# Mutating a minibinder against dihydroneopterin aldolase

The target is dihydroneopterin aldolase from Bacteroidota.

Target sequence: MLTVSLHGIKIAAPHGLYPEEQVLGNKFEVDVDVLLATITDSPLPFVDYTLINSIVAGVFLRPELLLEKFVHQIHTELKQHVPDAIKIKVTVRKLHPPMAGDISYAQVYYEA

Starting binder sequence: NPMTKEELRAEIERLWDKRYRIFLRARARYAGSPKSPYGVPKPVTAALLRDPRFVRYLRRFKAAWAQLEELDREERQ

The two are predicted to dock like this:
């Protein structure tokens, strides 16, 4: 099994459900993990990190309010580009949400 | 000298960071006030929108976001 990962993709965007979020926006962090079958020693399977980054950034341009929607859309587009992936995990974190308390992040992930 | 998408994203993040610091100060200043449903002191949002620095950064944030959307649209053509 081979996992190709791009972690720590930072995106600031004007997305959020609450009025405070509409004024401030949010900063997000995205992790992607792509699980592939083990293949011959040469050539290795190719999963393009720049493609992963482009898909993530492109999805965040859409006018969505829920983390679940971003996660699902990223996963769907990744699966279309890497149909042979055994499993794809997409994690989206909303960093330092402006709610009460000192909360490091709120998170949603999907793995299929 | 038009900005690239990467430069616009970096600018957007920088402008978010600046506004977040102003938000934190306002939240601390009004900590004794009644809270919104999201748990933020109710005067905070109005105070931010009256702060000239916050408003300037917010306008730039929105403008950079609009430019990023336009560049993305052009690339899809």

Every structure and binding outcome here comes from computation rather than experiment.

## 1. Tyr38→Gln and Leu58→Arg

This candidate outperforms the starting design in silico. In helix 3, Leu58 only grazes target Val23, whereas the longer, polar arginine hydrogen-bonds to the backbone of target Gln22 and Val23. In the binder's loop, Gln38 gives up tyrosine's contacts with target Glu21 and Pro98, but still packs on Tyr18, Glu20 and Met99 and keeps the backbone hydrogen bond to Ala100. Arginine's new bonds may explain the gain, though neither mutation is tested alone. Both enter the running best.

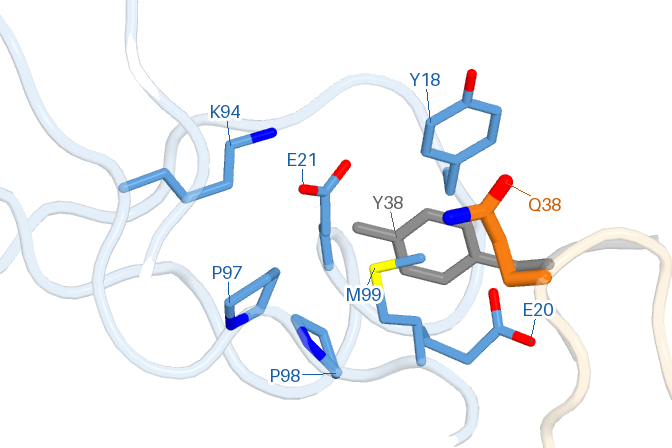
Tyr38→Gln near target Tyr18, Glu20, Glu21, Pro98 and Met99, with the old side chain gray, the new one orange and target residues blue. The close-ups each come from a single predicted structure, whose polar contacts are dashed; the text counts only contacts that most of the models share.

## 2. Arg9→Gln and Ser36→Pro

The predicted loss against the running best is large. Position 9, in helix 1, merely trades a glancing contact with target Ala57 for one with Ile11. Proline has no hydroxyl to maintain the hydrogen bond from loop residue Ser36 to target Glu20. Binder Gln38 also loses its backbone bond, suggesting a wider disturbance of the loop.

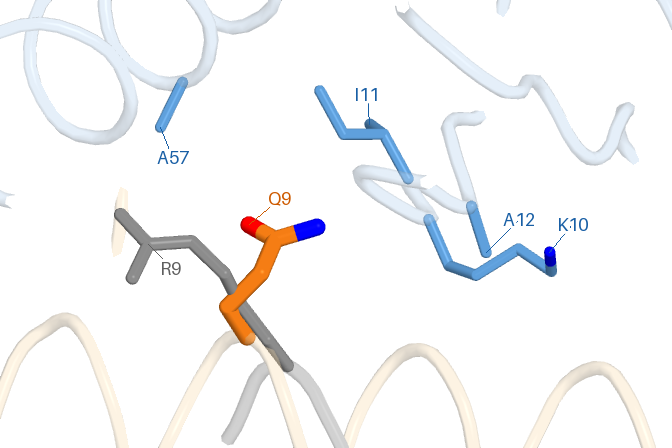
Arg9→Gln beside target Lys10, Ile11, Ala12 and Ala57.

## 3. Ser36→Thr and Gly39→Phe

The pair is computed to be strongly unfavorable. Threonine retains a hydroxyl, yet the hydrogen bond to target Glu20 disappears. Phe39 only brushes target Glu20 and the Pro98 to Ala100 stretch. Replacing flexible glycine with a bulky residue may reshape the loop while adding little packing.

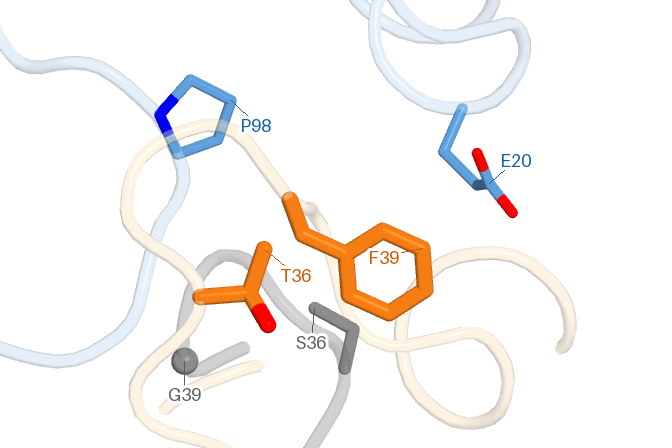
Gly39→Phe and Ser36→Thr near target Glu20 and Pro98, with the old binder laid onto the new pose.

## 4. Trp16→Ser and Val40→Asn

A much weaker binder is expected. From helix 1, Trp16 covers target Ala12 and the run from Leu24 to Lys27, hydrogen-bonding to the backbone of Leu24 and Gly25. Serine is too small to do more than skim this surface, which is the likelier source of the loss. In the loop, Asn40 exchanges valine's packing on target Glu20 and Met99 for a hydrogen bond to Glu20.

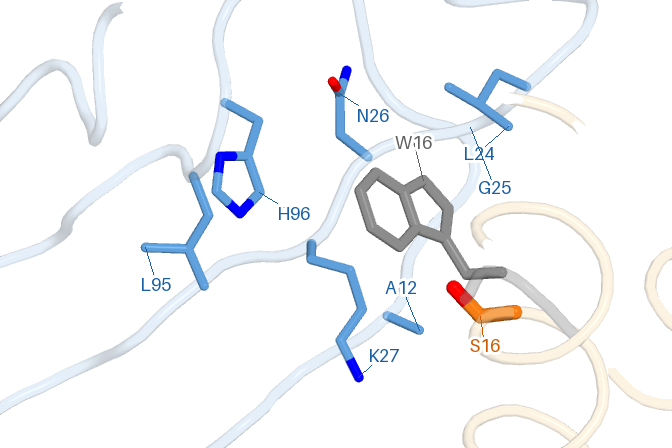
Trp16→Ser beside target Ala12, Leu24, Gly25, Asn26 and Lys27.

## 5. Arg27→Phe and Val40→Thr

This combination underperforms in silico. Binder Arg27 reaches from helix 1 to hydrogen-bond with the backbone of target Met99 and Gly101. Phenylalanine has no side-chain donor and finds no stable contact. Thr40 gains a hydrogen bond to target Glu20 but leaves Met99, so both mutations loosen the hold on the same target loop.

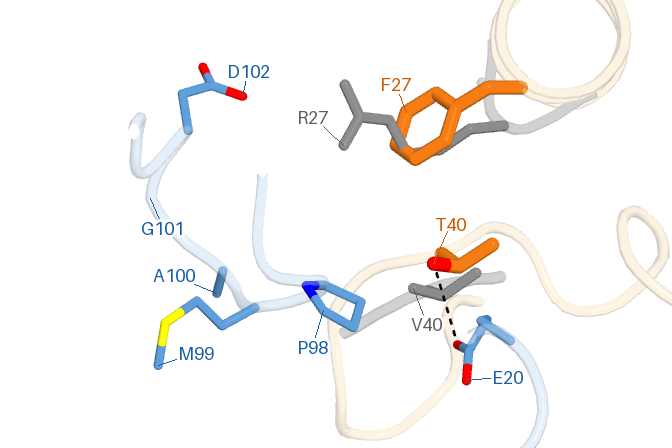
Val40→Thr and Arg27→Phe near target Glu20 and Pro98 through Asp102.

## 6. Thr45→Arg and Arg76→Leu

These mutations bring a large predicted loss. Leu76 removes a positive charge close to target Arg62, which should in principle help. In helix 2, however, Arg45 keeps only Val23 of threonine's target partners, Glu20 and Val23, and binder Ser36 loses its bond to Glu20. The long side chain may fit this corner poorly.

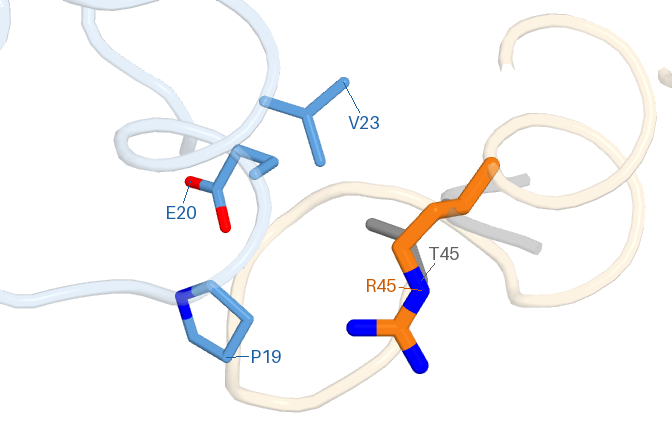
Thr45→Arg beside target Pro19, Glu20 and Val23.

## 7. Ser36→Lys and Arg58→Tyr

In silico, the candidate underperforms by a wide margin. Tyr58 packs on target Val23 without reproducing arginine's hydrogen bonds to the backbone of Gln22 and Val23. Lys36, despite its complementary charge, makes no lasting contact with target Glu20, which serine bonded. Both positions lose polar links that probably depend on precise geometry.

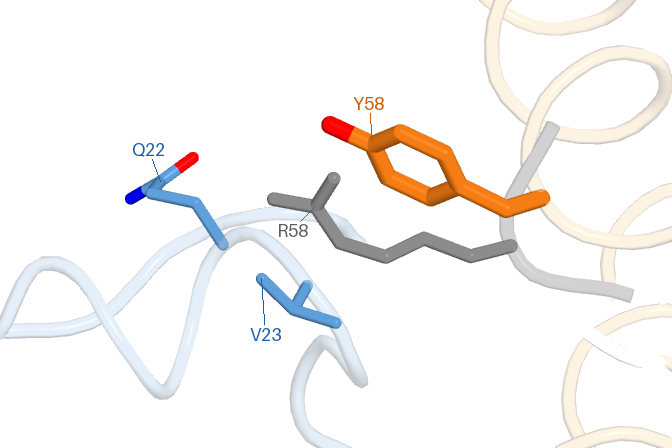
Arg58→Tyr beside target Gln22 and Val23.

## 8. Arg9→Ala and Phe61→Leu

This change is computed to be highly unfavorable. Alanine forfeits only a marginal contact with target Ala57. In helix 3, binder Phe61 lies against target Ala13 and Pro14, and leucine holds neither. Aromatic rings stack well on proline, so hydrophobic character alone may be insufficient here.

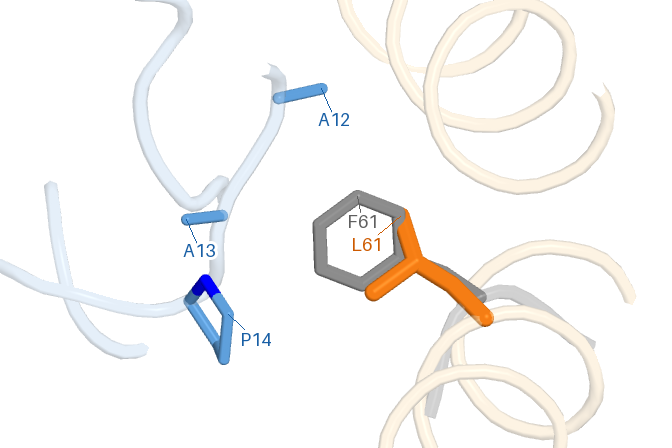
Phe61→Leu beside target Ala12, Ala13 and Pro14.

## 9. Gln38→Met and Phe54→Thr

Predicted binding is about unchanged, and the running best stays. Met38 preserves glutamine's contacts and adds packing on target Glu21. In helix 3, Thr54 abandons the ring's packing on target Val23 and Leu24, while binder Leu48 picks up Leu24. Either these gains compensate, or Phe54 contributes less than its contacts suggest.

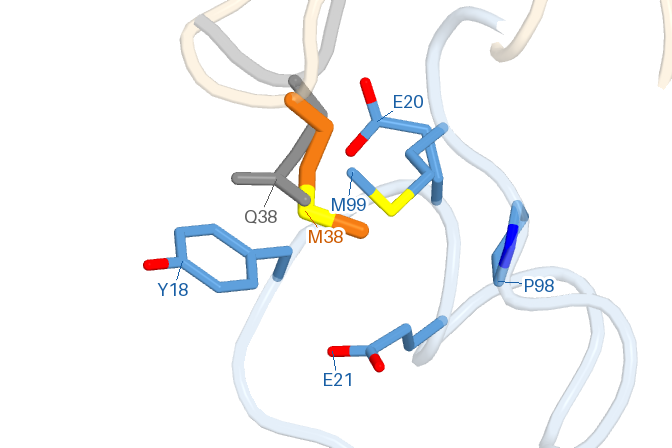
Gln38→Met among target Tyr18, Glu20, Glu21, Pro98 and Met99.

## 10. Thr45→Ser and Phe54→Tyr

The candidate is expected to be a far weaker binder. Lacking threonine's methyl group, Ser45 makes only faint contact with target Glu20 and Val23. Tyr54 retains the packing on target Val23 and Leu24 and adds a hydrogen bond to the Val23 backbone. The lost methyl may matter, but the contacts do not fully explain so large a drop.

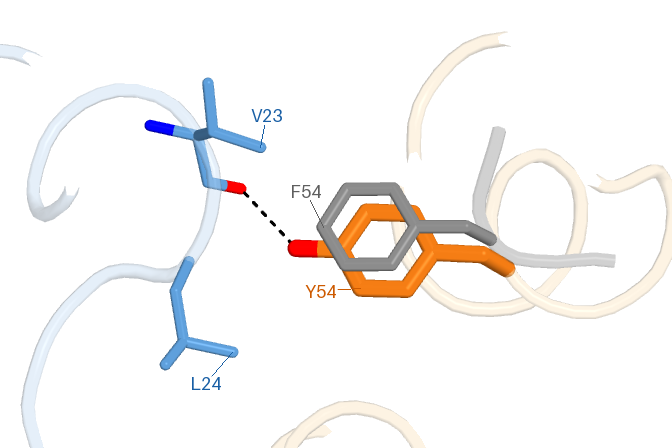
Phe54→Tyr beside target Val23 and Leu24.

## 11. Glu13→Arg and Phe61→Tyr

The predicted loss is severe, and the complex cannot be modelled reliably, so the new contacts are unknown. In the running best, Glu13 of helix 1 forms a salt bridge with target Lys27, which arginine would presumably repel. Tyrosine would also bring a hydroxyl to the nonpolar contact with target Ala13 and Pro14. Either could contribute.

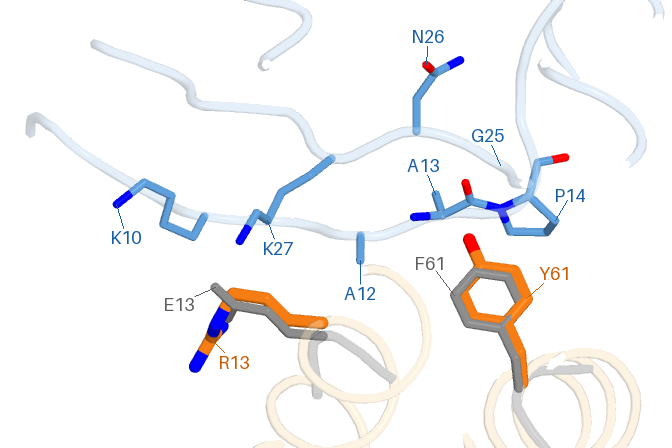
Glu13→Arg and Phe61→Tyr near target Ala13, Pro14 and Lys27, with the variant laid onto the earlier design's pose.

## 12. Ile12→Val and Asp17→Leu

Together these helix 1 mutations are computed to be unfavorable. Val12 still packs on target Ala12, but uncharged leucine cannot replace the salt bridge from Asp17 to target Lys27. Binder Trp16 also loses its packing and hydrogen bond with target Leu24. The missing negative charge is a plausible cause.

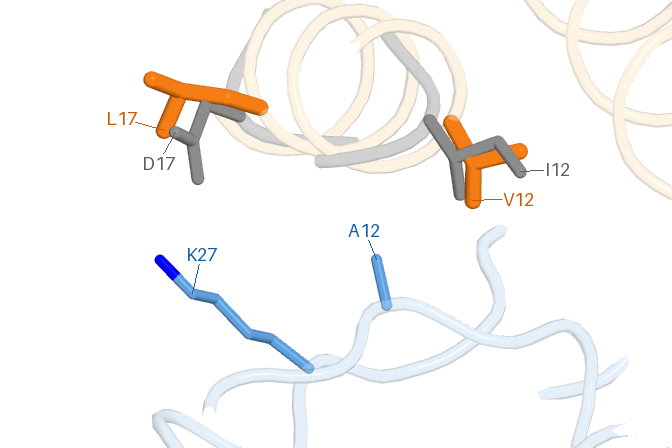
Ile12→Val and Asp17→Leu beside target Ala12 and Lys27.

## 13. Glu13→Asp and Tyr20→His

The candidate roughly matches the running best in silico and is not adopted. The shorter Asp13 loses packing on target Lys27 but keeps the salt bridge, suggesting that charge matters more than length. Further along helix 1, His20 packs on target His96 as tyrosine did.

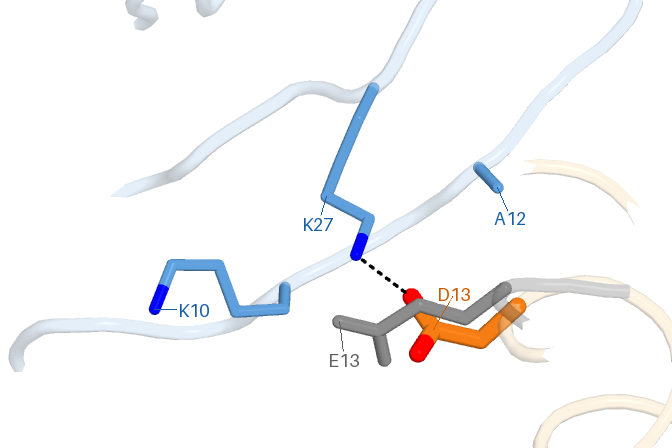
Glu13→Asp beside target Lys10, Ala12 and Lys27.

## 14. Arg9→Phe and Arg19→Asn

This candidate is expected to be a stronger binder. Where Arg9 scarcely reached target Ala57, phenylalanine packs on Ile11, Ala57 and Leu61, a nonpolar patch suited to its ring. Also in helix 1, Asn19 gives up arginine's hydrogen bonds to the backbone of target Val23 and Leu24, and only grazes Leu24. The new packing probably outweighs that sacrifice. Both mutations join the running best.

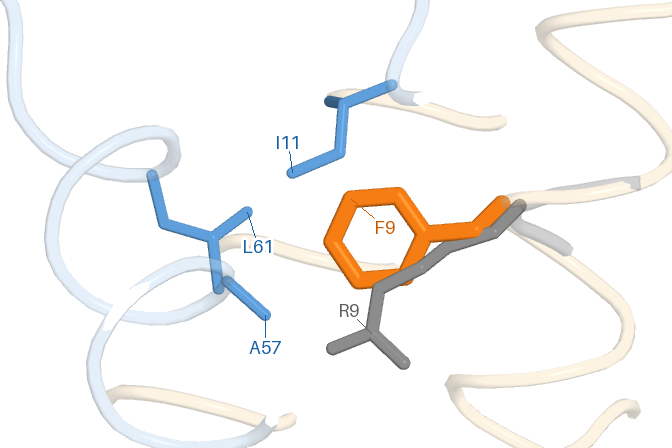
Arg9→Phe beside target Ile11, Ala57 and Leu61.

## 15. Phe9→Leu and Leu48→Gln

A large predicted loss follows. Leu9 just reaches target Ala57 and no longer covers Ile11 or Leu61. In helix 2, polar Gln48 drops leucine's packing on target Val23. Binder Arg27 also loses its bonds to target Met99 and Gly101, so thinning these hydrophobic contacts may unsettle the wider interface.

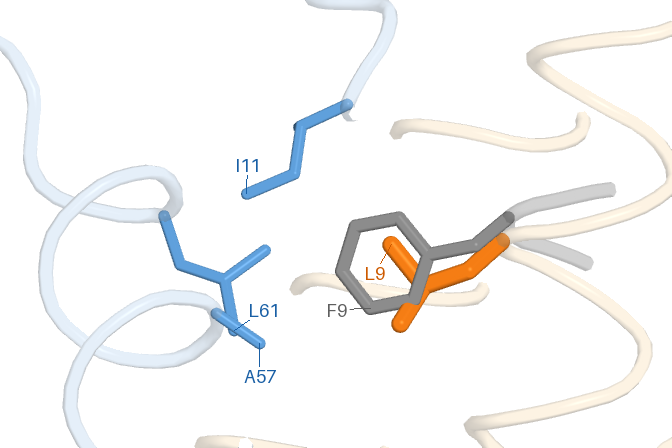
Phe9→Leu beside target Ile11, Ala57 and Leu61.

## 16. Ser36→Thr and Pro37→Glu

The pair is computed to be about neutral, leaving the running best in place. Here Thr36 keeps the hydrogen bond to target Glu20 and also packs against it, while neither residue at loop position 37 engages the target. This points to Gly39→Phe as the likelier problem in candidate 3, although the surrounding design differs.

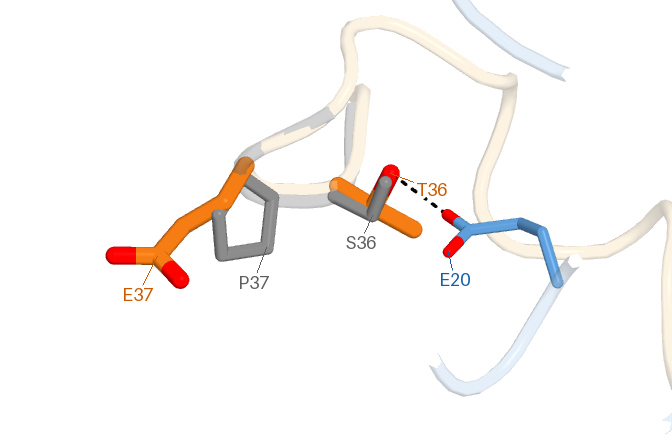
Ser36→Thr and Pro37→Glu near target Glu20.

## 17. Trp16→Met and Val40→Asn

The candidate underperforms the running best in silico. Met16 packs on target Ala12, Ala13, Gly25 and Asn26, but loses Leu24, Lys27 and tryptophan's hydrogen bonds. Asn40 bonds to target Glu20 and the Pro98 backbone while leaving Met99. The loss is milder than in candidate 4, perhaps because methionine covers more surface than serine.

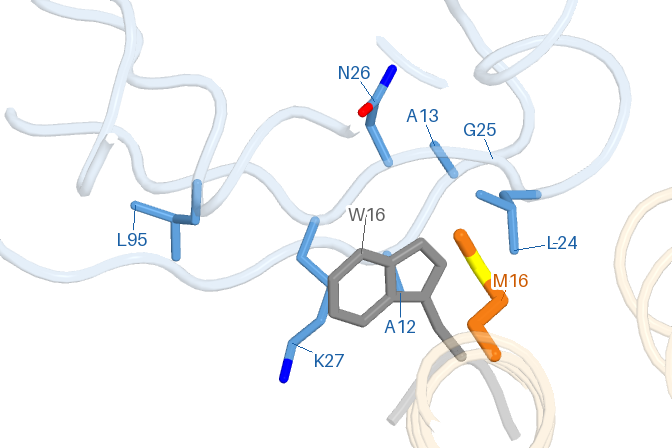
Trp16→Met beside target Ala12, Ala13 and Leu24 through Lys27.

## 18. Glu6→Ala and Thr45→Val

There is no clear predicted gain or loss, and neither mutation is kept. Position 6, in helix 1, makes no steady target contact in either form. Val45 still packs on target Glu20, though no longer on Val23. Since valine resembles threonine in shape, a compact branched side chain may matter more here than a hydroxyl.

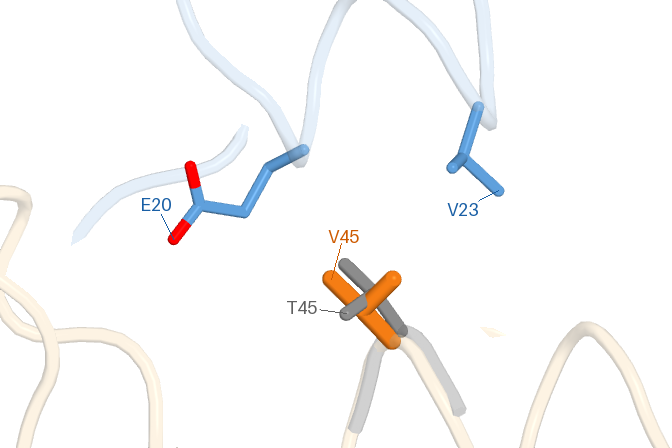
Thr45→Val beside target Glu20 and Val23.

## 19. Ile12→Thr and Ala64→Leu

Binding is expected to stay much the same, so the running best stands. Thr12 retains only a light touch on target Ala12, and position 64 in helix 3 engages the target with neither side chain. Binder Glu13 and Trp65 gain packing on target Lys10 and Ile11, respectively, which may offset any small cost.

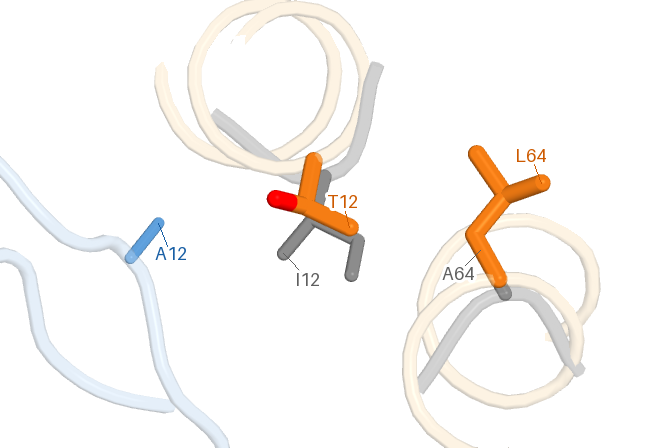
Ile12→Thr and Ala64→Leu near target Ala12.

## The final design

The best design overall is candidate 14, carrying Arg9→Phe, Arg19→Asn, Tyr38→Gln and Leu58→Arg. It far outperforms the starting design in silico, and its interface is predicted with confidence.

Final binder sequence: NPMTKEELFAEIERLWDKNYRIFLRARARYAGSPKSPQGVPKPVTAALLRDPRFVRYRRRFKAAWAQLEELDREERQ

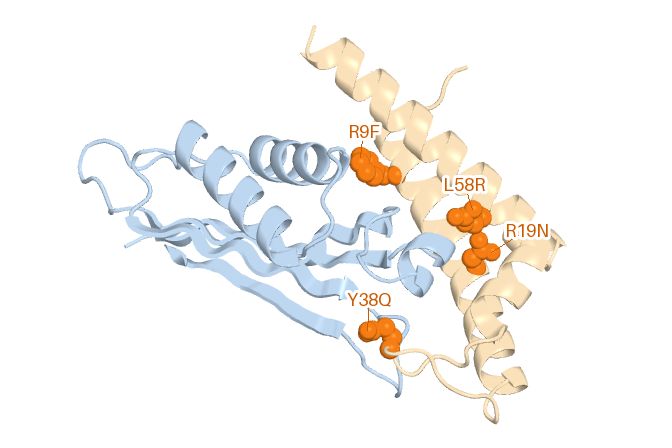
The final complex, with the target pale blue, the binder pale orange and side chains that differ from the start shown as orange spheres.

## What this target wants from a binder

Because mutations come in pairs, preferences at single positions remain inferences. The predictions favor broad aromatic side chains on the binder: Phe9 on target Ile11, Ala57 and Leu61, Trp16 across target Leu24 to Lys27, and Phe61 on target Ala13 and Pro14. Binder Trp65 packs on the same region but is never varied. Around target Glu20 and Val23, they favor valine at binder position 40, threonine or valine at 45, and leucine at 48.

The favored polar contacts are specific. Acidic residues at binder positions 13 and 17 pair with target Lys27, arginines at 27 and 58 bond to the target's backbone, and serine or threonine at 36 bonds to target Glu20. Binder positions 6, 12, 20, 37, 38 and 64 appear more tolerant.

The predictions argue against shrinking the aromatics at 9, 16 and 61, removing or reversing the negative charge facing target Lys27, and adding bulk at binder positions 39 or 45. They also discourage trading packing for a hydrogen bond at position 40, where every candidate that does so has a predicted loss.